A nanobody against an MmcQ-like protein from Actinomycetota

The surface that the nanobody covers on this MmcQ-like protein is built from several helices, neighbouring loops and the C-terminal tail. It is rich in acidic side chains, with arginines and a few nonpolar groups among them.

Target sequence: MISEDDVRQRALTLPEAHASAHFDNADLRVRNKIFASLPAGAGTVMLRLSPQDQAELLAEDPATFSAPDNHWGRQGWTSARLDRVDPVQLGELLTEAWRLRAPRRLVTAFDARHGDTPD

Starting nanobody: EVQLVESGGGLVKPGGSLRLSCAASGFTLSTNTNFWFRQAPGKEREFVSAIRRDGITSYADSVKGRFTISRDNAKNSLYLQMNSLRAEDTAVYYCVTRTSNEYRLKKYWGQGTLVTVSS

The predicted pose of the binder on its target:
């Protein structure tokens, strides 16, 4: 079972990621842009994903993933249940969320270090 | 090298059944999330079914109750049992794996096997 602290610690391993508290949420940011959020006590993590990745997750695993029926959901904000999400997949999703918000130079350096291809 | 080779496609009458197979090599199927996707002529590819590392399965609404995904870890193979086939199930079916690395969501696709449902 993944805790909110596990999510925070994993996200903070990403280049220039930092946590910021706002009301009851812990926001995870890169260069002050939010890529993930941890609503207190919700047992979920909100992830800023591409609309295409969001649609695939909602189709593939609707018991784990959902999206708000509002403009945030339409922008790609996706909720993942911490009691259901695969920990390896969560790491991939946090990295993808960070990749969408991070400056291109950081993403390029990160991908080169880890041998990832942009495709 | 990651390879996915589908087989078992063919011509079948409406209401019939067909079982698709996918042999995986170059990686261990059970360490990834594995999928069936399909693409009908003139349409975009669509999600059909998935099986997670932990064995949890999911299905597109259009195939629930008719299709069953399964995995044989000893044979490193993925299967799709398709029952009560309909004309709208006609498509090229793809075996797909999502790599299990914490840094990138990337899918690898097989070559596909054609399923034709025709009276």
């Amino acid at each position: 079972m993944i805790s909110e602290d596990d999510v925070r610690q994993r996200a903070l391993t990403l280049p220039e990621a930092h946590a910021s508290a706002h009301f009851d949420n812990a926001d995870l940011r890169v260069r002050n842009k939010i890529f993930a959020s941890l609503p207190a006590g919700a047992g979920t993590v909100m992830l800023r994903l591409s609309p295409q990745d969001q649609a695939e997750l909602l189709a593939e695993d609707p018991a784990t993933f959902s999206a708000p029926d509002n403009h945030w959901g339409r922008q790609g904000w996706t909720s993942a249940r911490l009691d259901r999400v695969d920990p390896v997949q969560l790491g991939e999703l946090l990295t993808e969320a960070w990749r969408l918000r991070a400056p291109r130079r950081l993403v390029t350096a990160f991908d080169a270090r880890h041998g990832d291809t942009p495709d | 090298e990651v390879q996915l080779v589908e087989s078992g496609g063919g011509l079948v009458k409406p209401g019939g059944s067909l079982r698709l197979s996918c042999a995986a090599s170059g990686f261990t199927l059970s360490t990834n999330t594995n999928f069936w996707f399909r693409q009908a002529p003139g349409k975009e590819r669509e999600f059909v079914s998935a099986i997670r590392r932990d064995g949890i399965t999911s299905y597109a609404d259009s195939v629930k109750g008719r299709f069953t995904i399964s995995r044989d870890n000893a044979k490193n193979s993925l299967y799709l049992q398709m029952n009560s086939l309909r004309a709208e199930d006609t498509a090229v079916y793809y075996c797909v794996t999502r790599t299990s690395n914490e840094y990138r969501l990337k899918k690898y696709w097989g070559q596909g096997t054609l399923v034709t449902v025709s009276s």

Numbering runs sequentially along each chain rather than following an antibody scheme. Target residues are always labelled as such, and all others belong to the binder. At the outset, CDR1, CDR2 and the framework gather around target E60 and D61, while CDR3 stretches from target E56 past E92 to F110 and H114. The structures, like every gain, loss and tie described here, are computed estimates rather than measurements. Each candidate is made from the working design, the best one so far.

1. The CDR2 mutation S58L ranks about level with the starting design. Serine donates a hydrogen bond to the backbone of target E60, whereas leucine, with no hydroxyl, rests against target D61. The exchange of a polar contact for packing appears roughly even, and the mutation is not kept.

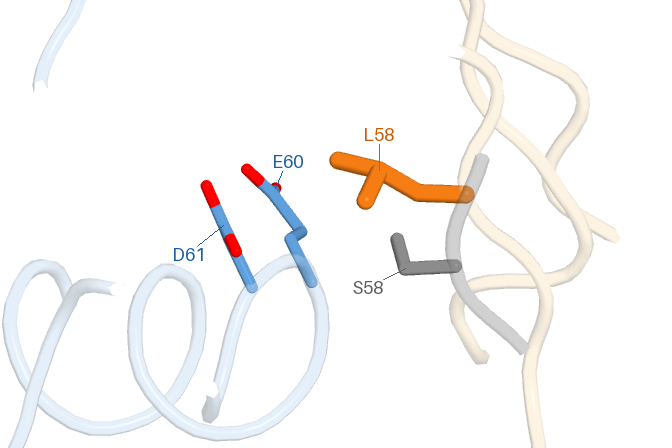
S58L beside target E60 and D61, with the old side chain gray, the new one orange and target residues blue. Each close-up shows one of several predicted models, with close polar atoms joined by dashes; the text counts only contacts that most of the models share.

2. F35R in CDR1 and Y103N in CDR3 together leave predicted binding essentially unchanged. Position 35 goes from packing against target E60 to forming a salt bridge with it. Asparagine 103 still touches target F110 and hydrogen-bonds to target R10, but gives up the tyrosine's contacts with target H114 and R99. R98 also loses its bridge to target E60. Gains and losses may cancel, and the starting design stays.

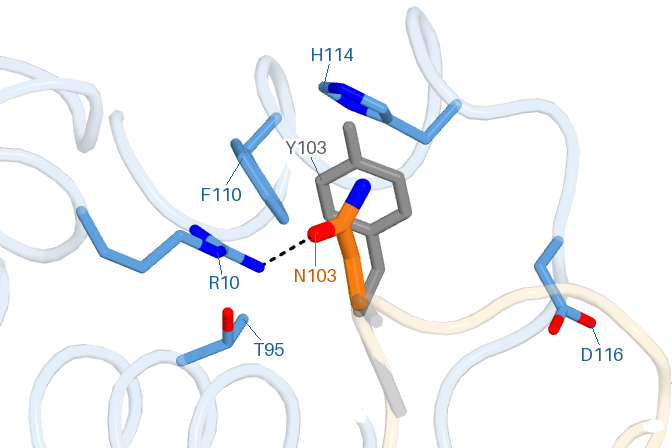
Y103N among target R10, F110 and H114.

3. With R104Q in CDR3, the candidate ranks worse. The arginine pairs with target D111 and lies against target D116, although it also sits near the positive charge of target R99. The glutamine variant cannot be placed reliably. Attraction to the acidic residues probably outweighs the nearby repulsion.

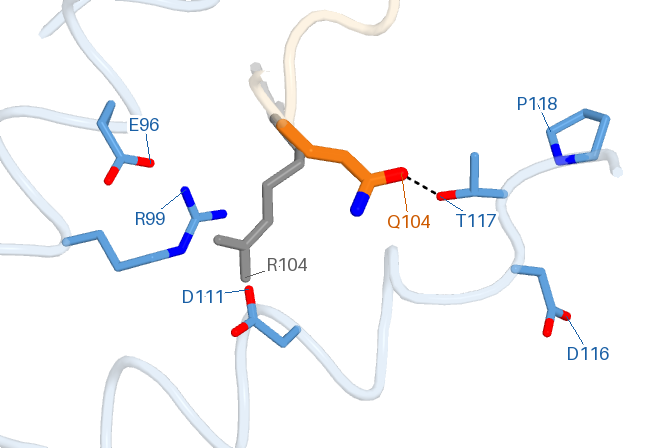
R104Q with target R99, D111 and D116.

4. R104Y, at the same position, is predicted to bind worse. Tyrosine offers a broad face for packing but cannot replace the salt bridge to target D111. No dependable structure emerges, so the role of the lost charge remains an inference.

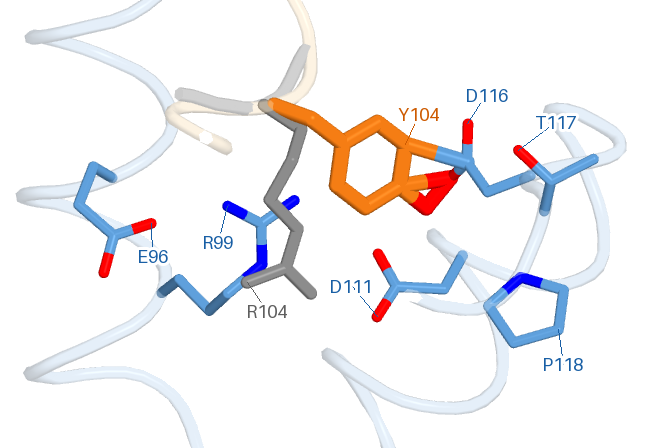
R104Y near target R99, D111 and D116.

5. The combination of R53Y in CDR2 with R98F and R104K in CDR3 is disfavored by the calculation. In the working design, R53 grazes target D86 and V88, R98 pairs with target E60, and R104 with target D111. Lysine preserves one charge, but two others are removed opposite an acidic surface. The new contacts are uncertain, and no single mutation can be blamed.

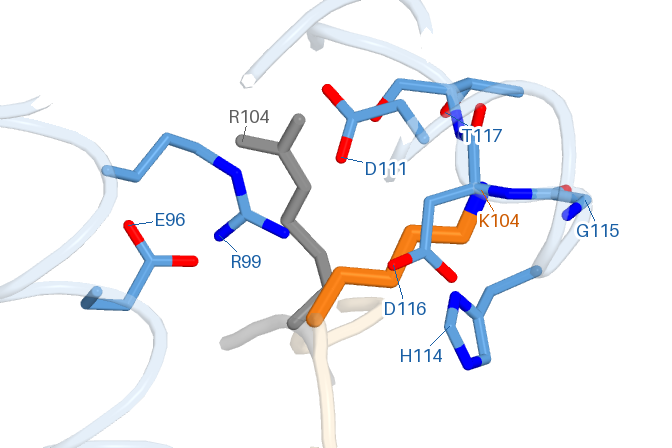
R104K near target D111 and D116, with the variant overlaid on the earlier pose.

6. Y103M underperforms in silico. The tyrosine lies against target F110 and H114, while its backbone hydrogen-bonds to target R99. Flexible methionine may match these rings less well than a flat aromatic side chain, though the variant's geometry is too uncertain to show it.

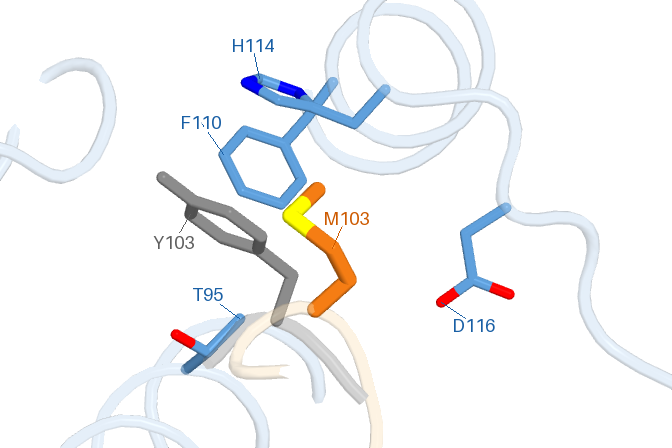
Y103M beside target F110 and H114.

7. When R52E in CDR2 accompanies Y103S, predicted binding is weaker. R52 forms a salt bridge with target D61 and a hydrogen bond to the backbone of target R84. Glutamate would face a like charge there, and serine 103 would offer little to target F110 and H114. Either could contribute, and no convincing complex is obtained.

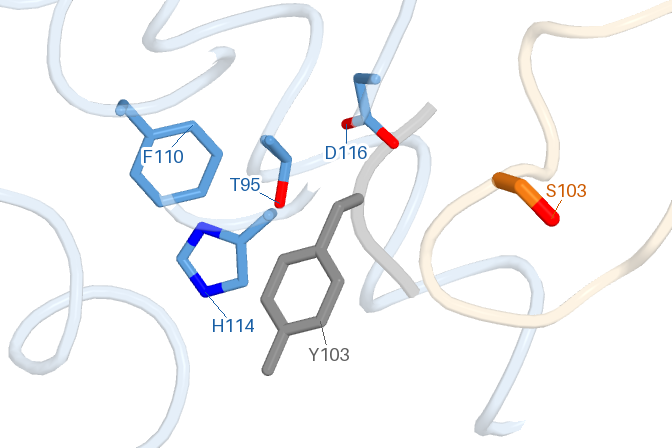
Y103S near target F110 and H114, with the variant superimposed on the earlier pose.

8. S58L returns with the CDR3 mutation T99V, and the pair ranks better. Leucine again trades the hydrogen bond to target E60 for packing on target D61. Since S58L alone is neutral, T99V seems to make the difference, at least alongside leucine. The contacts do not explain why: valine, like threonine, only brushes target E92, and E102 loses its salt bridge to target R10. Both mutations enter the working design.

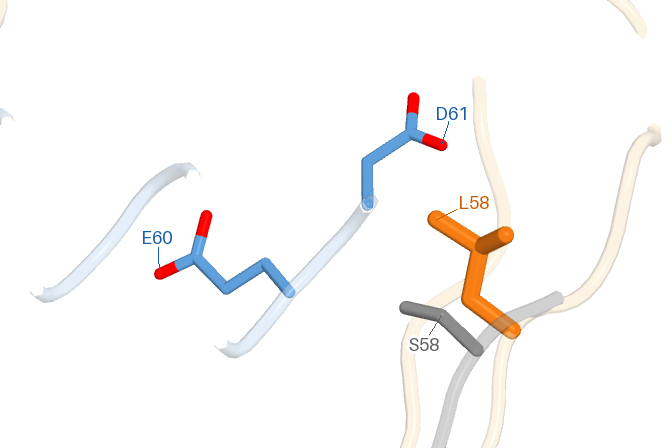
S58L next to target E60 and D61.

9. A candidate carrying F35I and R104H ranks far worse. Beforehand, F35 lies against target E60, and R104 now bridges both target D111 and D116. Isoleucine removes the flat ring, while histidine is shorter than arginine and mostly uncharged. Both changes plausibly cost contacts, but the binder's placement is unresolved.

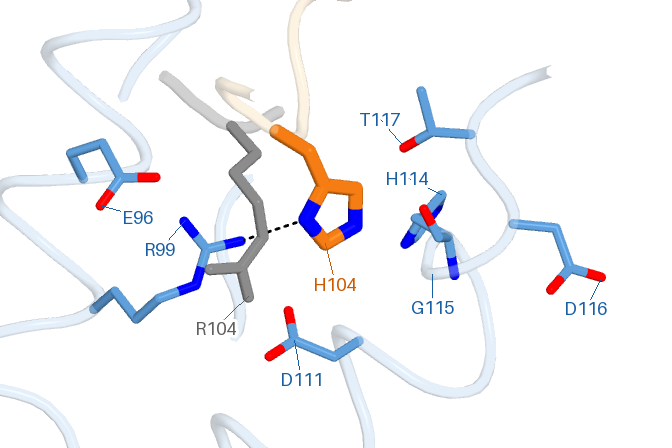
R104H among target R99, D111 and D116.

10. With R52Y, Y103H and L105H, predicted binding is much weaker. The mutations remove the charge facing target D61, shrink the ring against target F110 and H114, and replace a CDR3 leucine lying on target E92, L93 and E96. No trustworthy arrangement results, and the three effects cannot be separated.

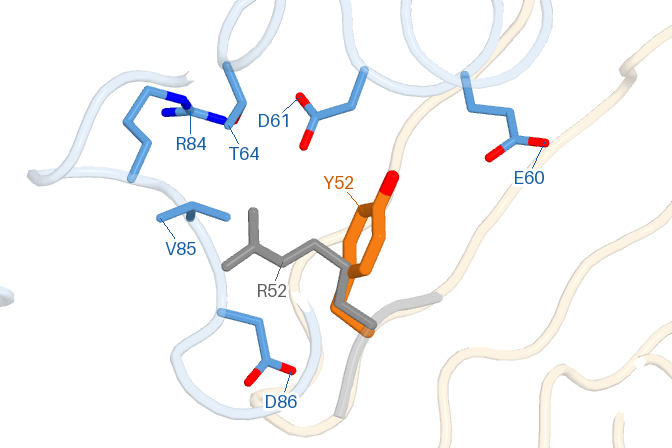
R52Y near target D61, R84 and D86, with the variant set on the earlier pose.

11. The set T33S, L58T and L105S outperforms the working design in silico. Position 33, in CDR1, makes no lasting target contact in either form. Threonine 58 packs against target E60 and P62 instead of D61. Serine 105 surrenders the leucine's packing and only skims target E92 and T117, while E102 regains its bridge to target R10 and a backbone hydrogen bond to target E92. A smaller residue may let CDR3 settle differently, but no mutation is tested alone. All three are carried forward.

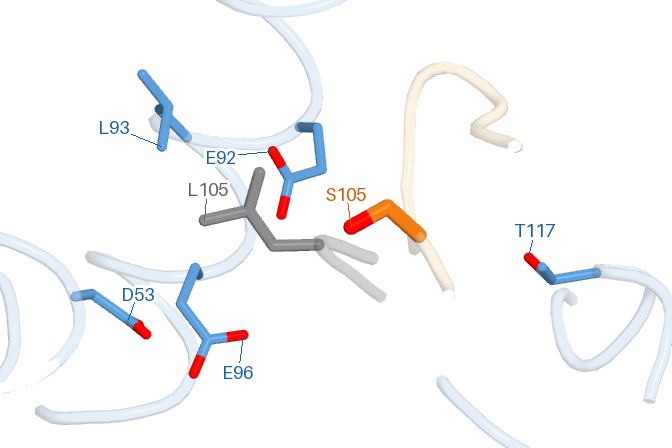
L105S with target E92, L93, E96 and T117.

12. Y103R is strongly disfavored by the calculation. Tyrosine here packs against target T95, F110 and H114. Arginine removes the ring and would bring positive charge near target R10 and R99. This is a plausible mismatch, although there is no reliable model of the new contacts.

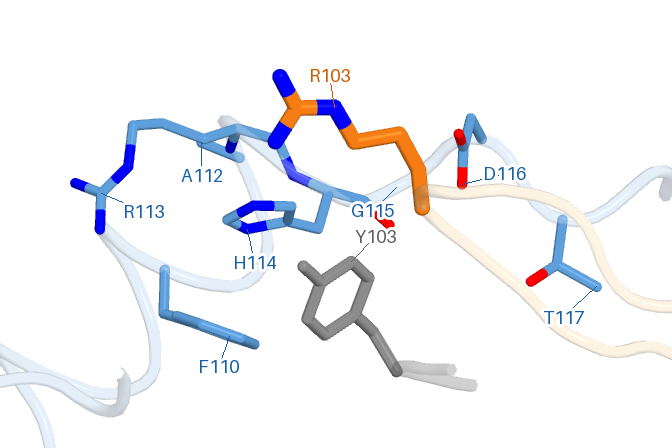
Y103R beside target F110 and H114, with the variant overlaid on the earlier pose.

13. T58L restores leucine and is predicted to bind better. Packing shifts from target E60 and P62 back to target D61, which the longer side chain may reach more easily. Farther away, Y103 gains contact with target R10 and R104 a salt bridge to target D116, while E102 loses its bridge to target R10. The benefit may therefore be partly indirect. This candidate becomes the working design.

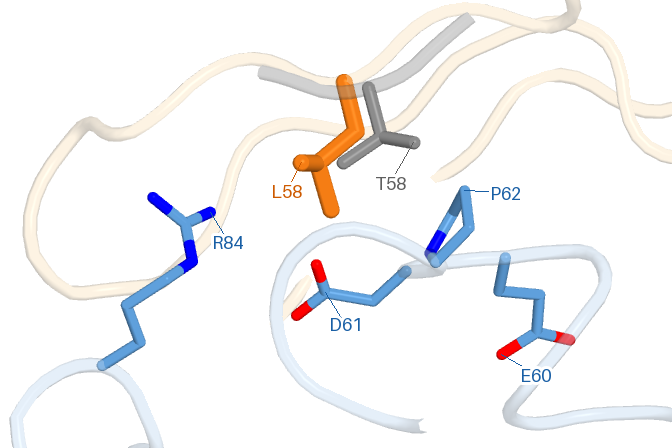
T58L among target E60, D61 and P62.

14. On its own, Y103S ranks far worse. Serine is too small to cover target R10, F110 and H114 as tyrosine does, and the variant finds no well-defined position. Any backbone hydrogen bond to target R99 remains chemically possible, which points to the side chain as the likely loss.

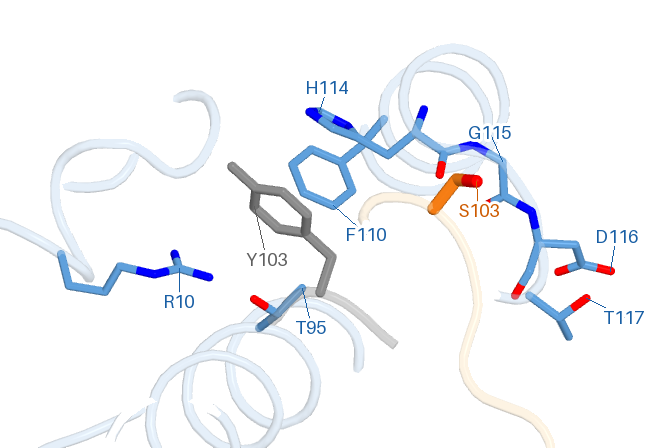
Y103S near target R10, F110 and H114, with the variant superimposed on the earlier pose.

15. Predicted binding weakens with L58A. Alanine loses the packing against target D61 and makes only glancing contact with target A59, E60 and P62. In CDR3, V99 loses contact with target P118 and R104 its bridge to target D116. Bulk at position 58 may thus influence how the whole binder sits.

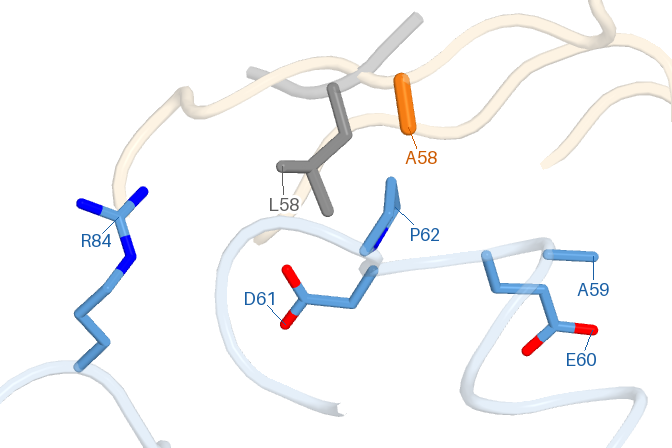
L58A beside target A59, E60, D61 and P62.

16. The Y103P candidate is predicted to bind far worse. Proline removes the aromatic surface facing target R10, F110 and H114. It also constrains the backbone, which could disturb the hydrogen bond to target R99. The complex is too poorly defined to distinguish these effects.

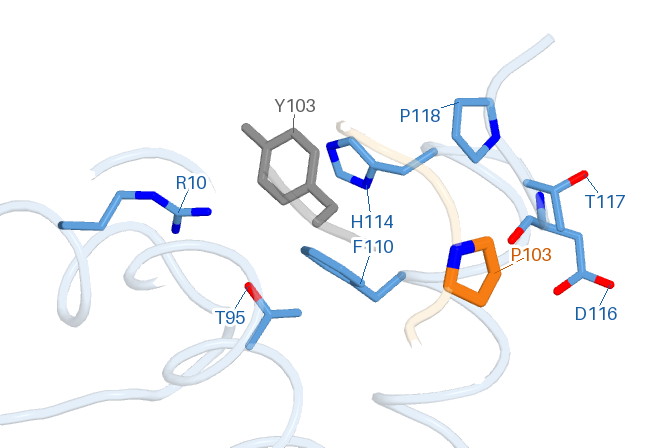
Y103P near target R10, F110 and H114, with the variant placed on the earlier pose.

17. Together, R52K, L58T and S105M underperform by a wide margin in silico. Lysine 52 keeps the charge but merely lies against target E60, without arginine's links to target D61, R84 and D86. Threonine 58 also leaves target D61 for E60, methionine 105 adds packing on target E92, and K107 loses its bridge to target E60. Threonine has already ranked below leucine, and the loss of arginine's branched hydrogen-bonding group may add to that cost.

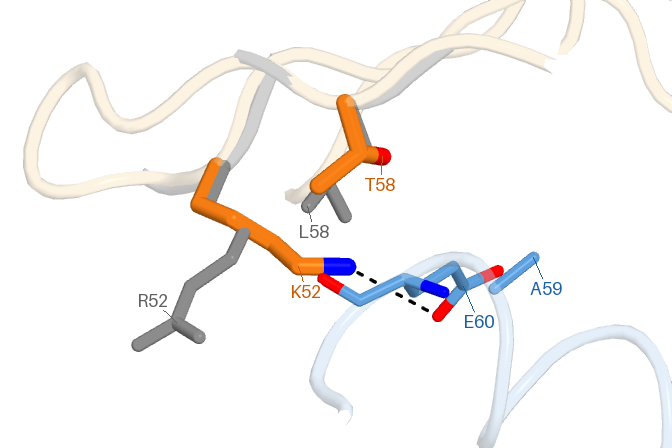
R52K and L58T by target A59 and E60, with the old binder overlaid on the new pose.

18. A candidate with L58S, V99T and the CDR3 mutation K107R ranks worse. Serine recovers its hydrogen bond to target E60 in place of packing on target D61, and threonine has only a light touch on target P118, where valine packs. Arginine 107 retains lysine's salt bridges to target E56 and E60. The two reversions are the likelier cause, given candidate 8, but K107R is not isolated.

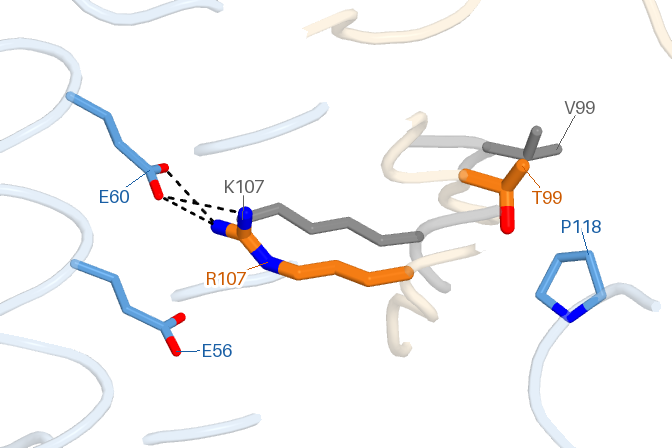
K107R and V99T with target E56, E60 and P118.

The best design overall is candidate 13, which carries T33S, S58L, T99V and L105S. It ranks far better than the start, and its interface is predicted with moderate confidence.

Final nanobody: EVQLVESGGGLVKPGGSLRLSCAASGFTLSTNSNFWFRQAPGKEREFVSAIRRDGITLYADSVKGRFTISRDNAKNSLYLQMNSLRAEDTAVYYCVTRVSNEYRSKKYWGQGTLVTVSS

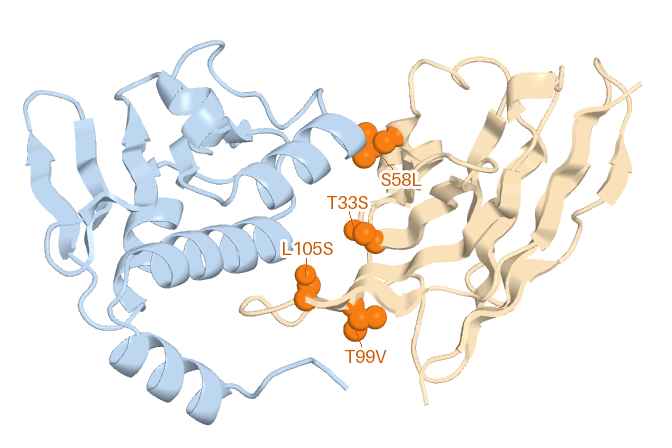
The final complex, with the target pale blue, the binder pale orange and side chains that differ from the start as orange spheres.

On this target, the predictions favor positive side chains facing the acidic surface: R52 at target D61, R104 at target D111 and D116, and K107 at target E56 and E60. R53 and R98 add modelled salt bridges to target D86 and E92, respectively. The predictions also favor tyrosine at 103, lying against target R10, F110 and H114. Around these contacts, the preferred combination is leucine at 58, valine at 99 and serines at 33 and 105, although the serines are supported only as part of a group.

The changes to avoid are removing the charge at 104, trimming 58 to alanine, and replacing Y103, which is tolerated only as asparagine alongside F35R. Every candidate that replaces R52 also ranks lower, even with lysine, though each carries other mutations. The predicted gains come from adjusting uncharged neighbours while the arginines and the tyrosine stay in place.